A phenylalanine on one strand of the target lay against both a strand and a helix of the starting binder. The target was an outer membrane protein beta-barrel domain-containing protein from Dyadobacter, and the binder was a 79-residue minibinder with two strands and two helices. Nothing was measured: the structures were computed, and every verdict on binding was a prediction drawn from the modeled interface.

Target sequence: MSLNNFSWFRIGWGIRGASVFAGQTDLTPKNSALSGDTLKFGKITSTSLSFLVGANVRLWRFDIGANTDLFGLSFGAKRGGLYDQNRLPFNEESEKYNNYIPGSPVVLNAVPLVLDNQNGQSEIYVRYWIADQIGIKLGYVHGRVTYSTDVKLANDQTRFSTTYGIPYVAIAFPLYN

Starting binder: QSRRGKLYAISLEFRDGPFPPASLRRRFARLFRRARRAADEPDGEEALLRIFLEAVEAARRARPDLPGEIEVSLGVKPN

Structure prediction before any mutation:
């Protein structure tokens, strides 16, 4: 009889390298006082290297768990986003409106669950070990992509973000078993 | 109102173990670069799946100087 069957709750750490690619995407500022301001990108990318923590429950061959980024670095190509005010009548205080504004992902990211203007991912999942050395995971990731602009825009805003939810499929291997 | 196009994501996780060796990091870096290029192409979904499967095979073949787990993930969300 294995006593390991009673050690079904586990906490873990990891390193996550991730790339997110999206086509046409509108990013918005955090502050709702600038309602209607957007940066419109034809494409965004964000590649990150992050430290994650997580927990899971093992029931027979199933893991049910969650994880989140605690801190990390994000990178991506600098891209021009069209700075637009989506309200009528159009507000013409905009020496920067209707221009392409260069931006790229915010590089340093800490505690993205708490800090809204940062890049990061959190996941919930179910994983099944079809063999001792191969697991298959279905997960759902909620993430945020945040770009920082090279110049200050209306109301001194420099950070624009979007959130996403995406289903993941994964294959897992234990390295020393 | 905001609009969001199709999303793709690929990720690699090393859990509960030391930092992976440079050769393995370089191999996965090449796969991520290919994934970035494939995401720009009209038929990129098929290419991303192929790259995911290659990454899975590379993870399976990783020599076990590394305790812990390695996991390779692919996400796609149609618009």
């Amino acid at each position: 009889m294995s006593l390991n069957n009673f050690s079904w709750f586990r906490i873990g750490w990891g390193i996550r390298g991730a790339s997110v690619f999206a086509g046409q995407t509108d990013l918005t500022p955090k502050n709702s006082a600038l309602s209607g301001d957007t940066l419109k990108f034809g494409k965004i990318t964000s590649t990150s290297l992050s430290f994650l923590v997580g927990a899971n429950v093992r029931l027979w061959r199933f893991d049910i768990g969650a994880n989140t980024d605690l801190f990390g670095l994000s990178f991506g190509a600098k891209r021009g986003g069209l700075y637009d005010q989506n309200r009528l009548p159009f507000n013409e205080e905009s020496e920067k409106y209707n221009n392409y504004i260069p931006g790229s992902p915010v590089v340093l990211n800490a505690v993205p669950l708490v800090l809204d203007n940062q890049n990061g991912q959190s996941e919930i999942y179910v994983r099944y070990w079809i063999a001792d050395q191969i697991g298959i995971k279905l997960g759902y990731v909620h993430g945020r992509v945040t770009y920082s602009t090279d110049v200050k825009l209306a109301n001194d805003q420099t950070r624009f973000s979007t959130t996403y939810g995406i289903p993941y499929v994964a294959i897992a291997f234990p390295l020393y078993n | 109102q905001s609009r969001r196009g199709k999303l793709y994501a690929i990720s690699l996780e090393f859990r509960d173990g030391p930092f992976p060796p440079a050769s393995l990091r370089r191999r996965f870096a090449r796969l991520f670069r290919r994934a970035r290029r494939a995401a720009d192409e009209p038929d990129g979904e098929e290419a991303l799946l192929r790259i995911f499967l290659e990454a899975v095979e590379a993870a399976r073949r990783a020599r076990p100087d590394l305790p812990g787990e390695i996991e390779v993930s692919l996400g796609v969300k149609p618009n």

The binder's first strand paired with the target strand bearing that phenylalanine, Phe21, and its second with the strand running from target Val169 to Phe173. Each step substituted binder residues in the parent sequence, the best design up to that point.

## Step 1: Position 12

Leu12→Val altered a first-strand residue whose backbone hydrogen-bonded to target Gly17. The result was a predicted gain, and Val12 entered the parent sequence. The bond persisted, and binder Ala35 now reached target Phe21, although other contacts lapsed. Valine's preference for strands may have steadied the pairing.

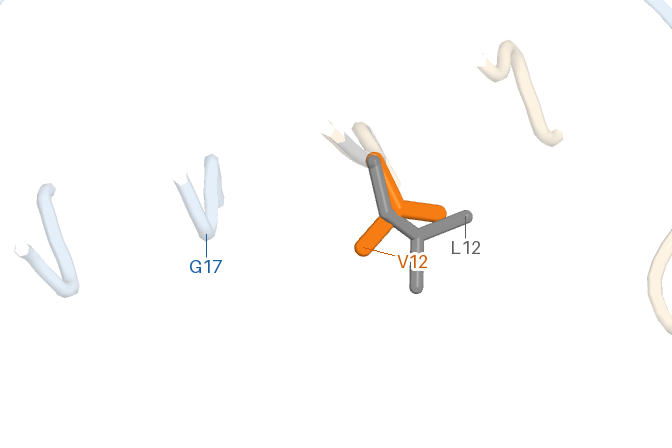
Leu12→Val beside target Gly17, with the old side chain gray, the new one orange and target residues blue. Throughout, dashed lines are the polar contacts of just the one model drawn; some don't hold up in repeat predictions, and the text doesn't count them.

## Step 2: Positions 8, 12, 32 and 55

Tyr8→Thr, Val12→Trp, Phe32→Leu and Ala55→Gly came together. Tyr8 had paired with target Phe21, Val12 with target Gly17, and Phe32 had covered target Gly17, Ala18 and Ser19; Ala55 had no steady partner. A large predicted loss followed. The binder shifted, so that Thr8 paired with target Ser19 and Trp12 with target Ile15, while Leu32 met target Leu49 and Leu73. This slip in strand register probably did the damage.

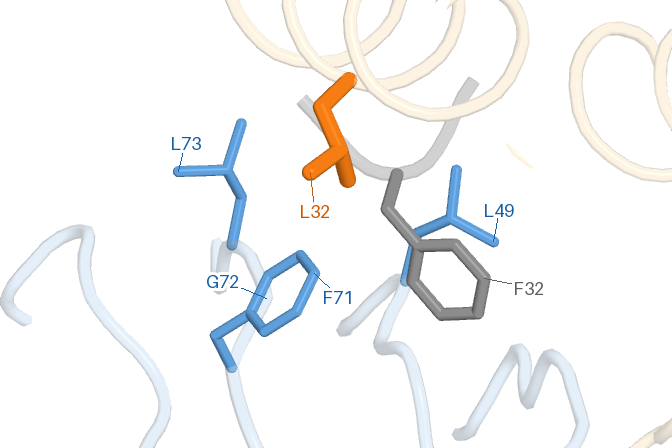
Phe32→Leu near target Leu49, Phe71, Gly72 and Leu73, with the old binder laid onto the new pose.

## Step 3: Positions 14, 32 and 75

Phe14→Asp, Phe32→Lys and Gly75→Tyr changed, respectively, the backbone partner of target Ile15, the ring over target Gly17 to Ser19, and a glycine grazing target Ile166 to Tyr168. The predicted loss was large, and the binder could not be placed reliably. Exchanging aromatic rings for charges may have disrupted hydrophobic packing.

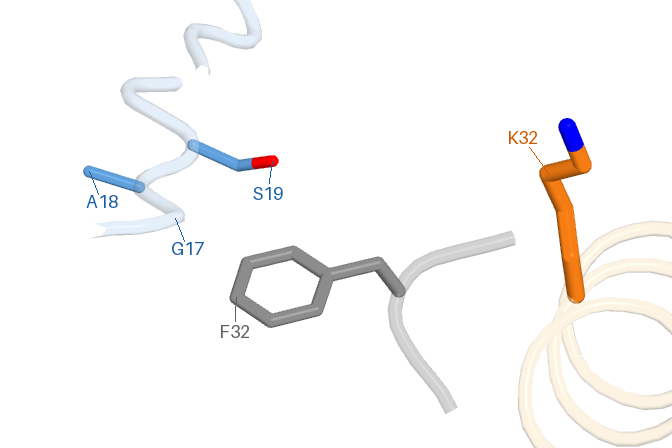
Phe32→Lys near target Gly17, Ala18 and Ser19, with the variant laid onto the earlier pose.

## Step 4: Positions 1, 5 and 76

This step combined Gln1→Tyr, Gly5→Leu and Val76→Ile. Gly5 had made a backbone bond to target Gln24; Gln1 had only brushed target Asp26 and Lys40, and Val76 target Ile166 and Pro167. The set brought a predicted loss. Leu5 leaned on Gln24 without the bond, and binder Arg4 lost its hydrogen bonds to target Thr162 and Thr163. The loop may have needed glycine's flexibility.

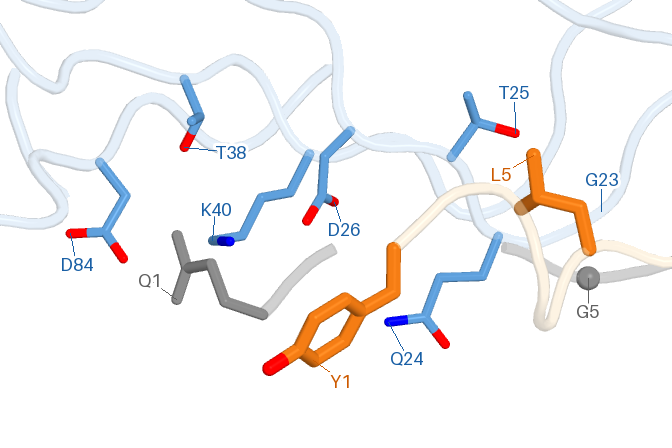
Gly5→Leu and Gln1→Tyr near target Gln24, Thr25, Asp26 and Lys40.

## Step 5: Position 76

Val76→Ile was tried alone, at the fringe of target Ile166 and Pro167. Predicted binding held level, and the parent sequence stood. Isoleucine made the same glancing contact, suggesting that the previous loss arose in the N-terminal loop.

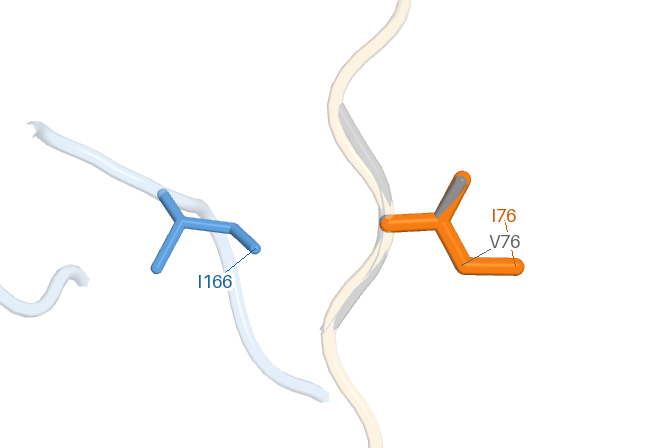
Val76→Ile beside target Ile166.

## Step 6: Positions 6, 10, 14 and 66

Lys6→Leu, Ile10→Asn, Phe14→Met and Leu66→Phe replaced residues backbone-bonded to target Gly23, Ser19, Ile15 and Tyr176, respectively. They produced a large predicted loss, with no dependable model of the complex. Asparagine is a poor strand former and may have weakened the pairing, but no substitution was isolated.

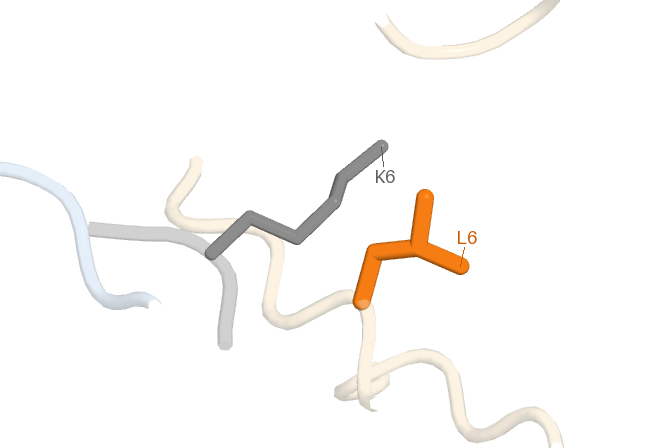
Lys6→Leu, with the variant laid onto the earlier pose and no target residue near enough to draw.

## Step 7: Positions 11, 13, 39 and 40

The substitutions were Ser11→Phe, Glu13→Ala, Ala39→Leu and Asp40→Phe. Ser11 and Ala39 had rested on target Ala18 and Phe21, while Glu13 and Asp40 had formed salt bridges with target Arg16 and Lys43. Predicted binding fell sharply. The binder moved, bringing Phe11 to target Leu52 and Asn67, and Leu39 to target Phe75. Both bridges vanished, and the added bulk probably also hindered the original fit.

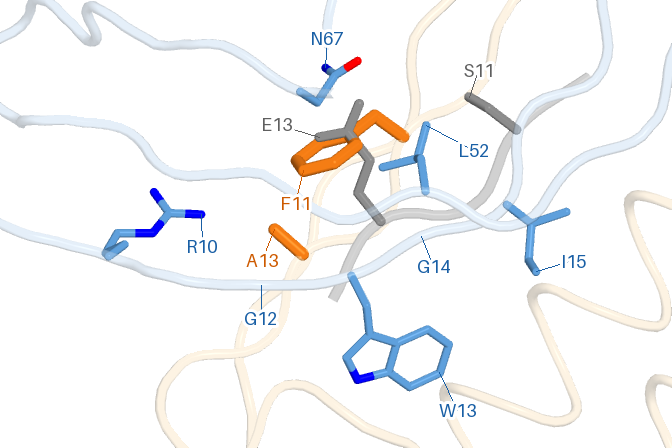
Ser11→Phe and Glu13→Ala near target Trp13, Ile15, Leu52 and Asn67, with the old binder laid onto the new pose.

## Step 8: Positions 3, 14, 59 and 71

Arg3→His, Phe14→Ile, Ala59→Pro and Glu71→Lys were made at once. Arg3 had skimmed target Gln24 to Asp26, Phe14 had paired with target Ile15, Ala59 had touched target Phe173, and Glu71 had bridged to target Arg127 and Lys137. A large predicted loss resulted, and the binder's position was uncertain. Plausible causes included a lysine facing positive charges and a proline interrupting a helix.

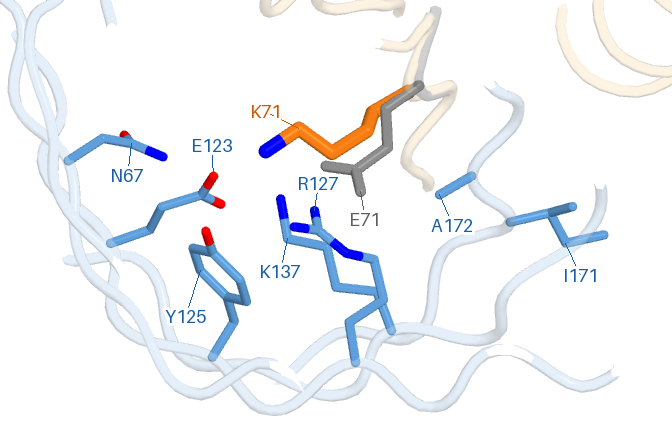
Glu71→Lys near target Glu123, Arg127, Lys137 and Ala172.

## Step 9: Positions 7, 17, 52 and 71

Leu7→Ile, Gly17→Ala, Phe52→Leu and Glu71→Ile came next. Leu7 had nestled against target Ala22, Tyr164 and Ile166, and Glu71 had held its salt bridges; binder Gly17 and Phe52 had lightly touched target Trp13 and Val169. Together they gave a large predicted loss. Of those partners, Ile7 kept only Ile166, while Ile71 touched only target Ala172. Both the thinner packing and the missing charge probably contributed.

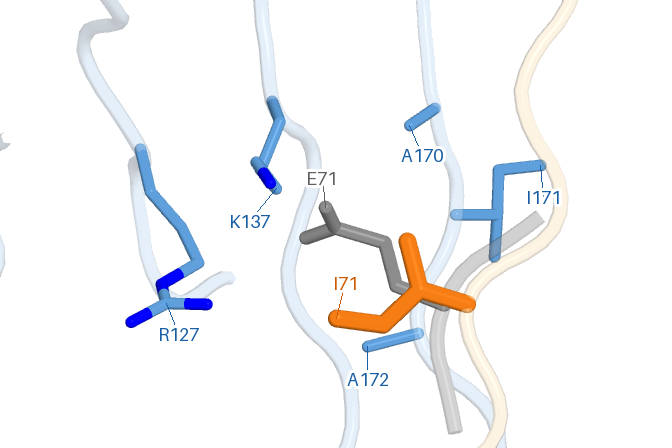
Glu71→Ile near target Arg127, Lys137 and Ala172.

## Step 10: Positions 7, 11 and 64

Leu7→Val shortened the side chain against target Ala22, Tyr164 and Ile166. It came with Ser11→Asp, over target Ala18, and Pro64→Thr, at the edge of target Leu175 and Tyr176. The predicted loss was steep. Thr64 gained backbone bonds, but Val7 traded Ala22 for target Val20, and binder Arg4 and Gly5 lost their hydrogen bonds. Asp11 lay near target Glu123, which may have repelled it.

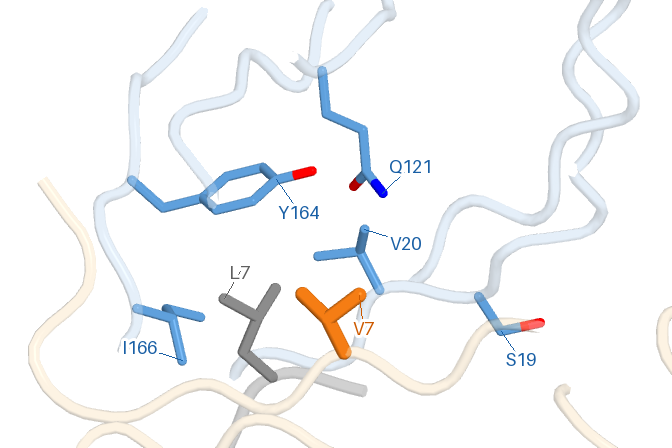
Leu7→Val near target Val20, Tyr164 and Ile166, with the old binder laid onto the new pose.

## Step 11: Positions 8, 12, 13 and 66

Tyr8→Leu, Val12→Phe and Leu66→Arg changed the backbone partners of target Phe21, Gly17 and Tyr176, while Glu13→Tyr changed the acid facing target Arg16. This variant showed a predicted loss. Leu8 and Phe12 kept their bonds, but Arg66 did not, and Tyr13 merely lay against target Leu52. Losing the salt bridge was one likely cost.

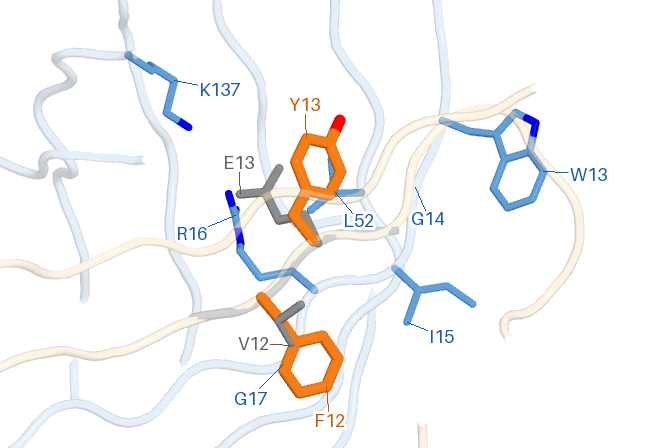
Glu13→Tyr and Val12→Phe near target Arg16, Gly17 and Leu52.

## Step 12: Positions 9, 10, 13 and 58

Ala9→Leu, Ile10→Phe, Glu13→Asp and Ala58→Val were combined. Ala9 had touched target Val20 and Tyr168, Ile10 had paired with target Ser19, and Glu13 had bridged to target Arg16; Ala58 had no steady partner. A predicted gain carried all four into the parent sequence. Leu9 reached target Val141 and Ile166, Phe10 kept the pairing, and Asp13 kept the bridge. The set may have improved hydrophobic contact while preserving the charge match.

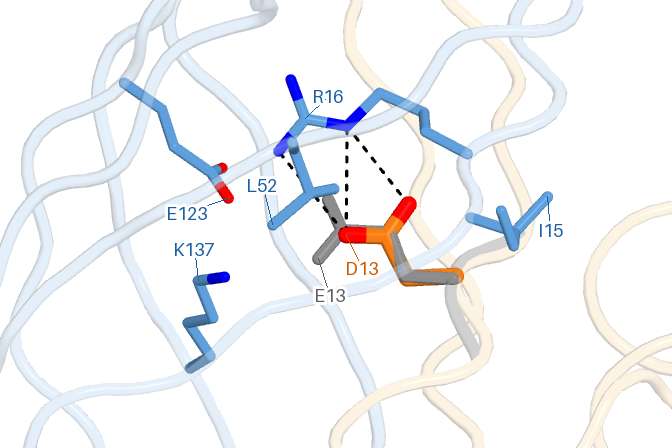
Glu13→Asp near target Arg16, Leu52 and Glu123.

## Step 13: Position 55

Ala55→Gly removed a helix methyl group that had no steady target contact. The prediction hardly moved, and alanine stayed. Glycine likewise had no partner, suggesting that this substitution had contributed little in step 2.

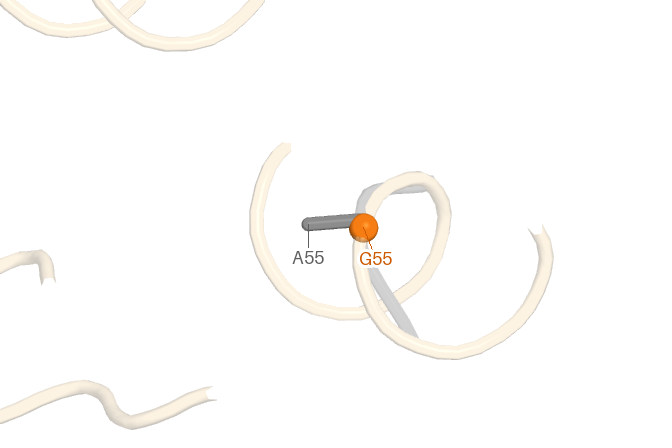
Ala55→Gly, with no target residue near enough to draw.

## Step 14: Positions 68, 71 and 74

Gly68→Ile and Leu74→Tyr altered the backbone partners of target Leu175 and Val169, and Glu71→Tyr replaced the acid serving target Arg127 and Lys137. The outcome was a large predicted loss, with no trustworthy placement of the binder. Removing the charge while adding bulk may have unsettled the second strand.

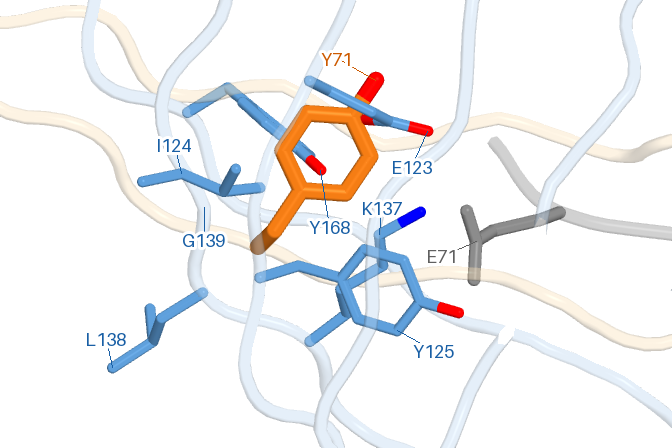
Glu71→Tyr near target Glu123, Tyr125, Lys137 and Tyr168, with the variant laid onto the earlier pose.

## Step 15: Positions 3, 9, 10 and 39

This step joined Arg3→His, Leu9→Phe, Phe10→Leu and Ala39→Tyr. Arg3 had skirted target Gln24 to Asp26, Leu9 had touched target Val141 and Ile166, Phe10 had paired with target Ser19, and Ala39 had met target Phe21. Neither a predicted gain nor a loss emerged, so none was kept. His3 bonded to target Thr25, Thr162 and Thr163, and Phe9 and Tyr39 made broader contacts. Binder Arg4 and Gly5 lost their earlier hydrogen bonds, perhaps offsetting those additions.

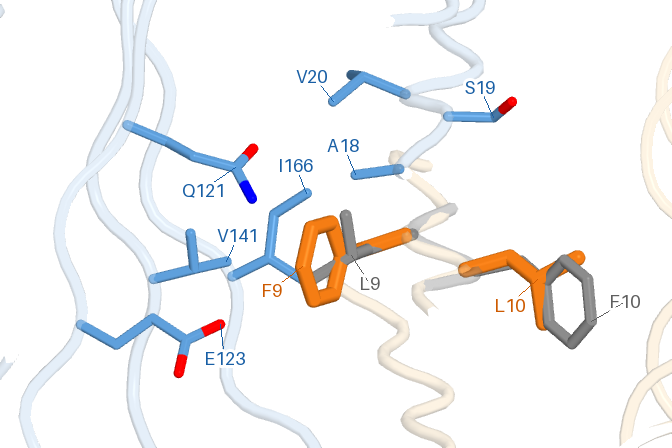
Leu9→Phe and Phe10→Leu near target Ala18, Ser19, Gln121, Val141 and Ile166.

## Step 16: Positions 56, 66 and 76

Val56→Ala trimmed a helix residue against target Ile171 and Phe173. With it came Leu66→Tyr, beside target Leu175, and Val76→Ile, near target Ile166. The three yielded a predicted gain and joined the parent sequence. Ala56 kept both partners, Tyr66 only grazed target Tyr176, and binder Phe52 now lay against target Val169 and Ala170. The smaller residue may have let the helix settle closer, though it was never tested alone.

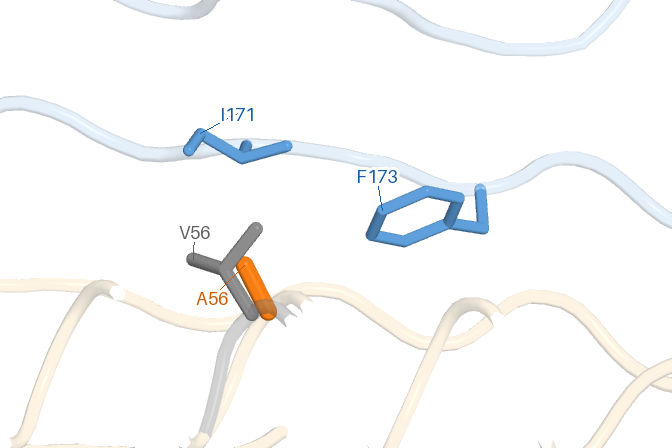
Val56→Ala against target Ile171 and Phe173.

## Step 17: Position 15

Arg15→Lys altered a residue that bridged to target Glu123 amid the positive charges of target Arg16, Arg127 and Lys137. Predicted binding was essentially unchanged, and arginine remained. Lysine lost the bridge but also the closeness to Arg16, effects that may have canceled.

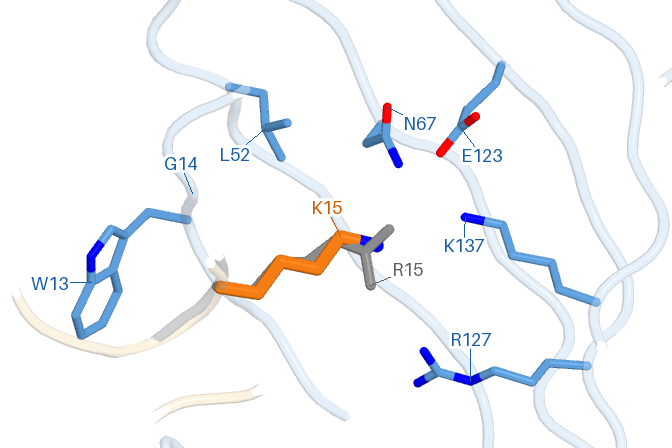
Arg15→Lys near target Glu123, Arg127 and Lys137.

## What the predictions favored

The best design, from step 16, carried Val12, Leu9, Phe10, Asp13, Val58, Ala56, Tyr66 and Ile76. It had a confidently modeled interface and a large predicted gain over the start.

Final binder: QSRRGKLYLFSVDFRDGPFPPASLRRRFARLFRRARRAADEPDGEEALLRIFLEAAEVARRARPDYPGEIEVSLGIKPN

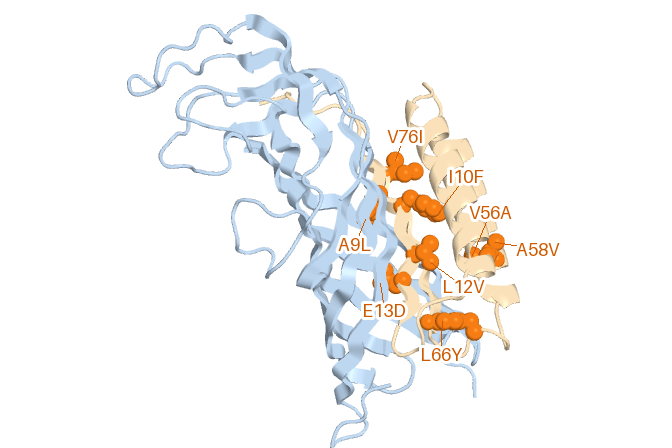
The final complex, with the target pale blue, the binder pale orange and the side chains that differ from the start as orange spheres.

The predictions favored two binder strands held in register, one paired along target Trp13 to Phe21 and the other along target Val169 to Phe173. Valine was preferred to leucine at binder position 12, the only gain traced to a single substitution.

The remaining preferences were inferred from combined changes. Acids at binder positions 13 and 71 suited target Arg16, Arg127 and Lys137. Leu7 and Leu9 suited the hydrophobic patch around target Ile166, phenylalanines were favored at binder positions 14 and 32, and a small residue at 56 fitted against target Ile171 and Phe173. Gly5 appeared to help the N-terminal loop keep its hydrogen bonds.

The predictions argued against removing either acid, replacing Phe14 or Phe32, putting large rings at binder positions 11 or 12, and placing proline within the second helix. Extra contacts brought no predicted gain when established hydrogen bonds were given up in exchange.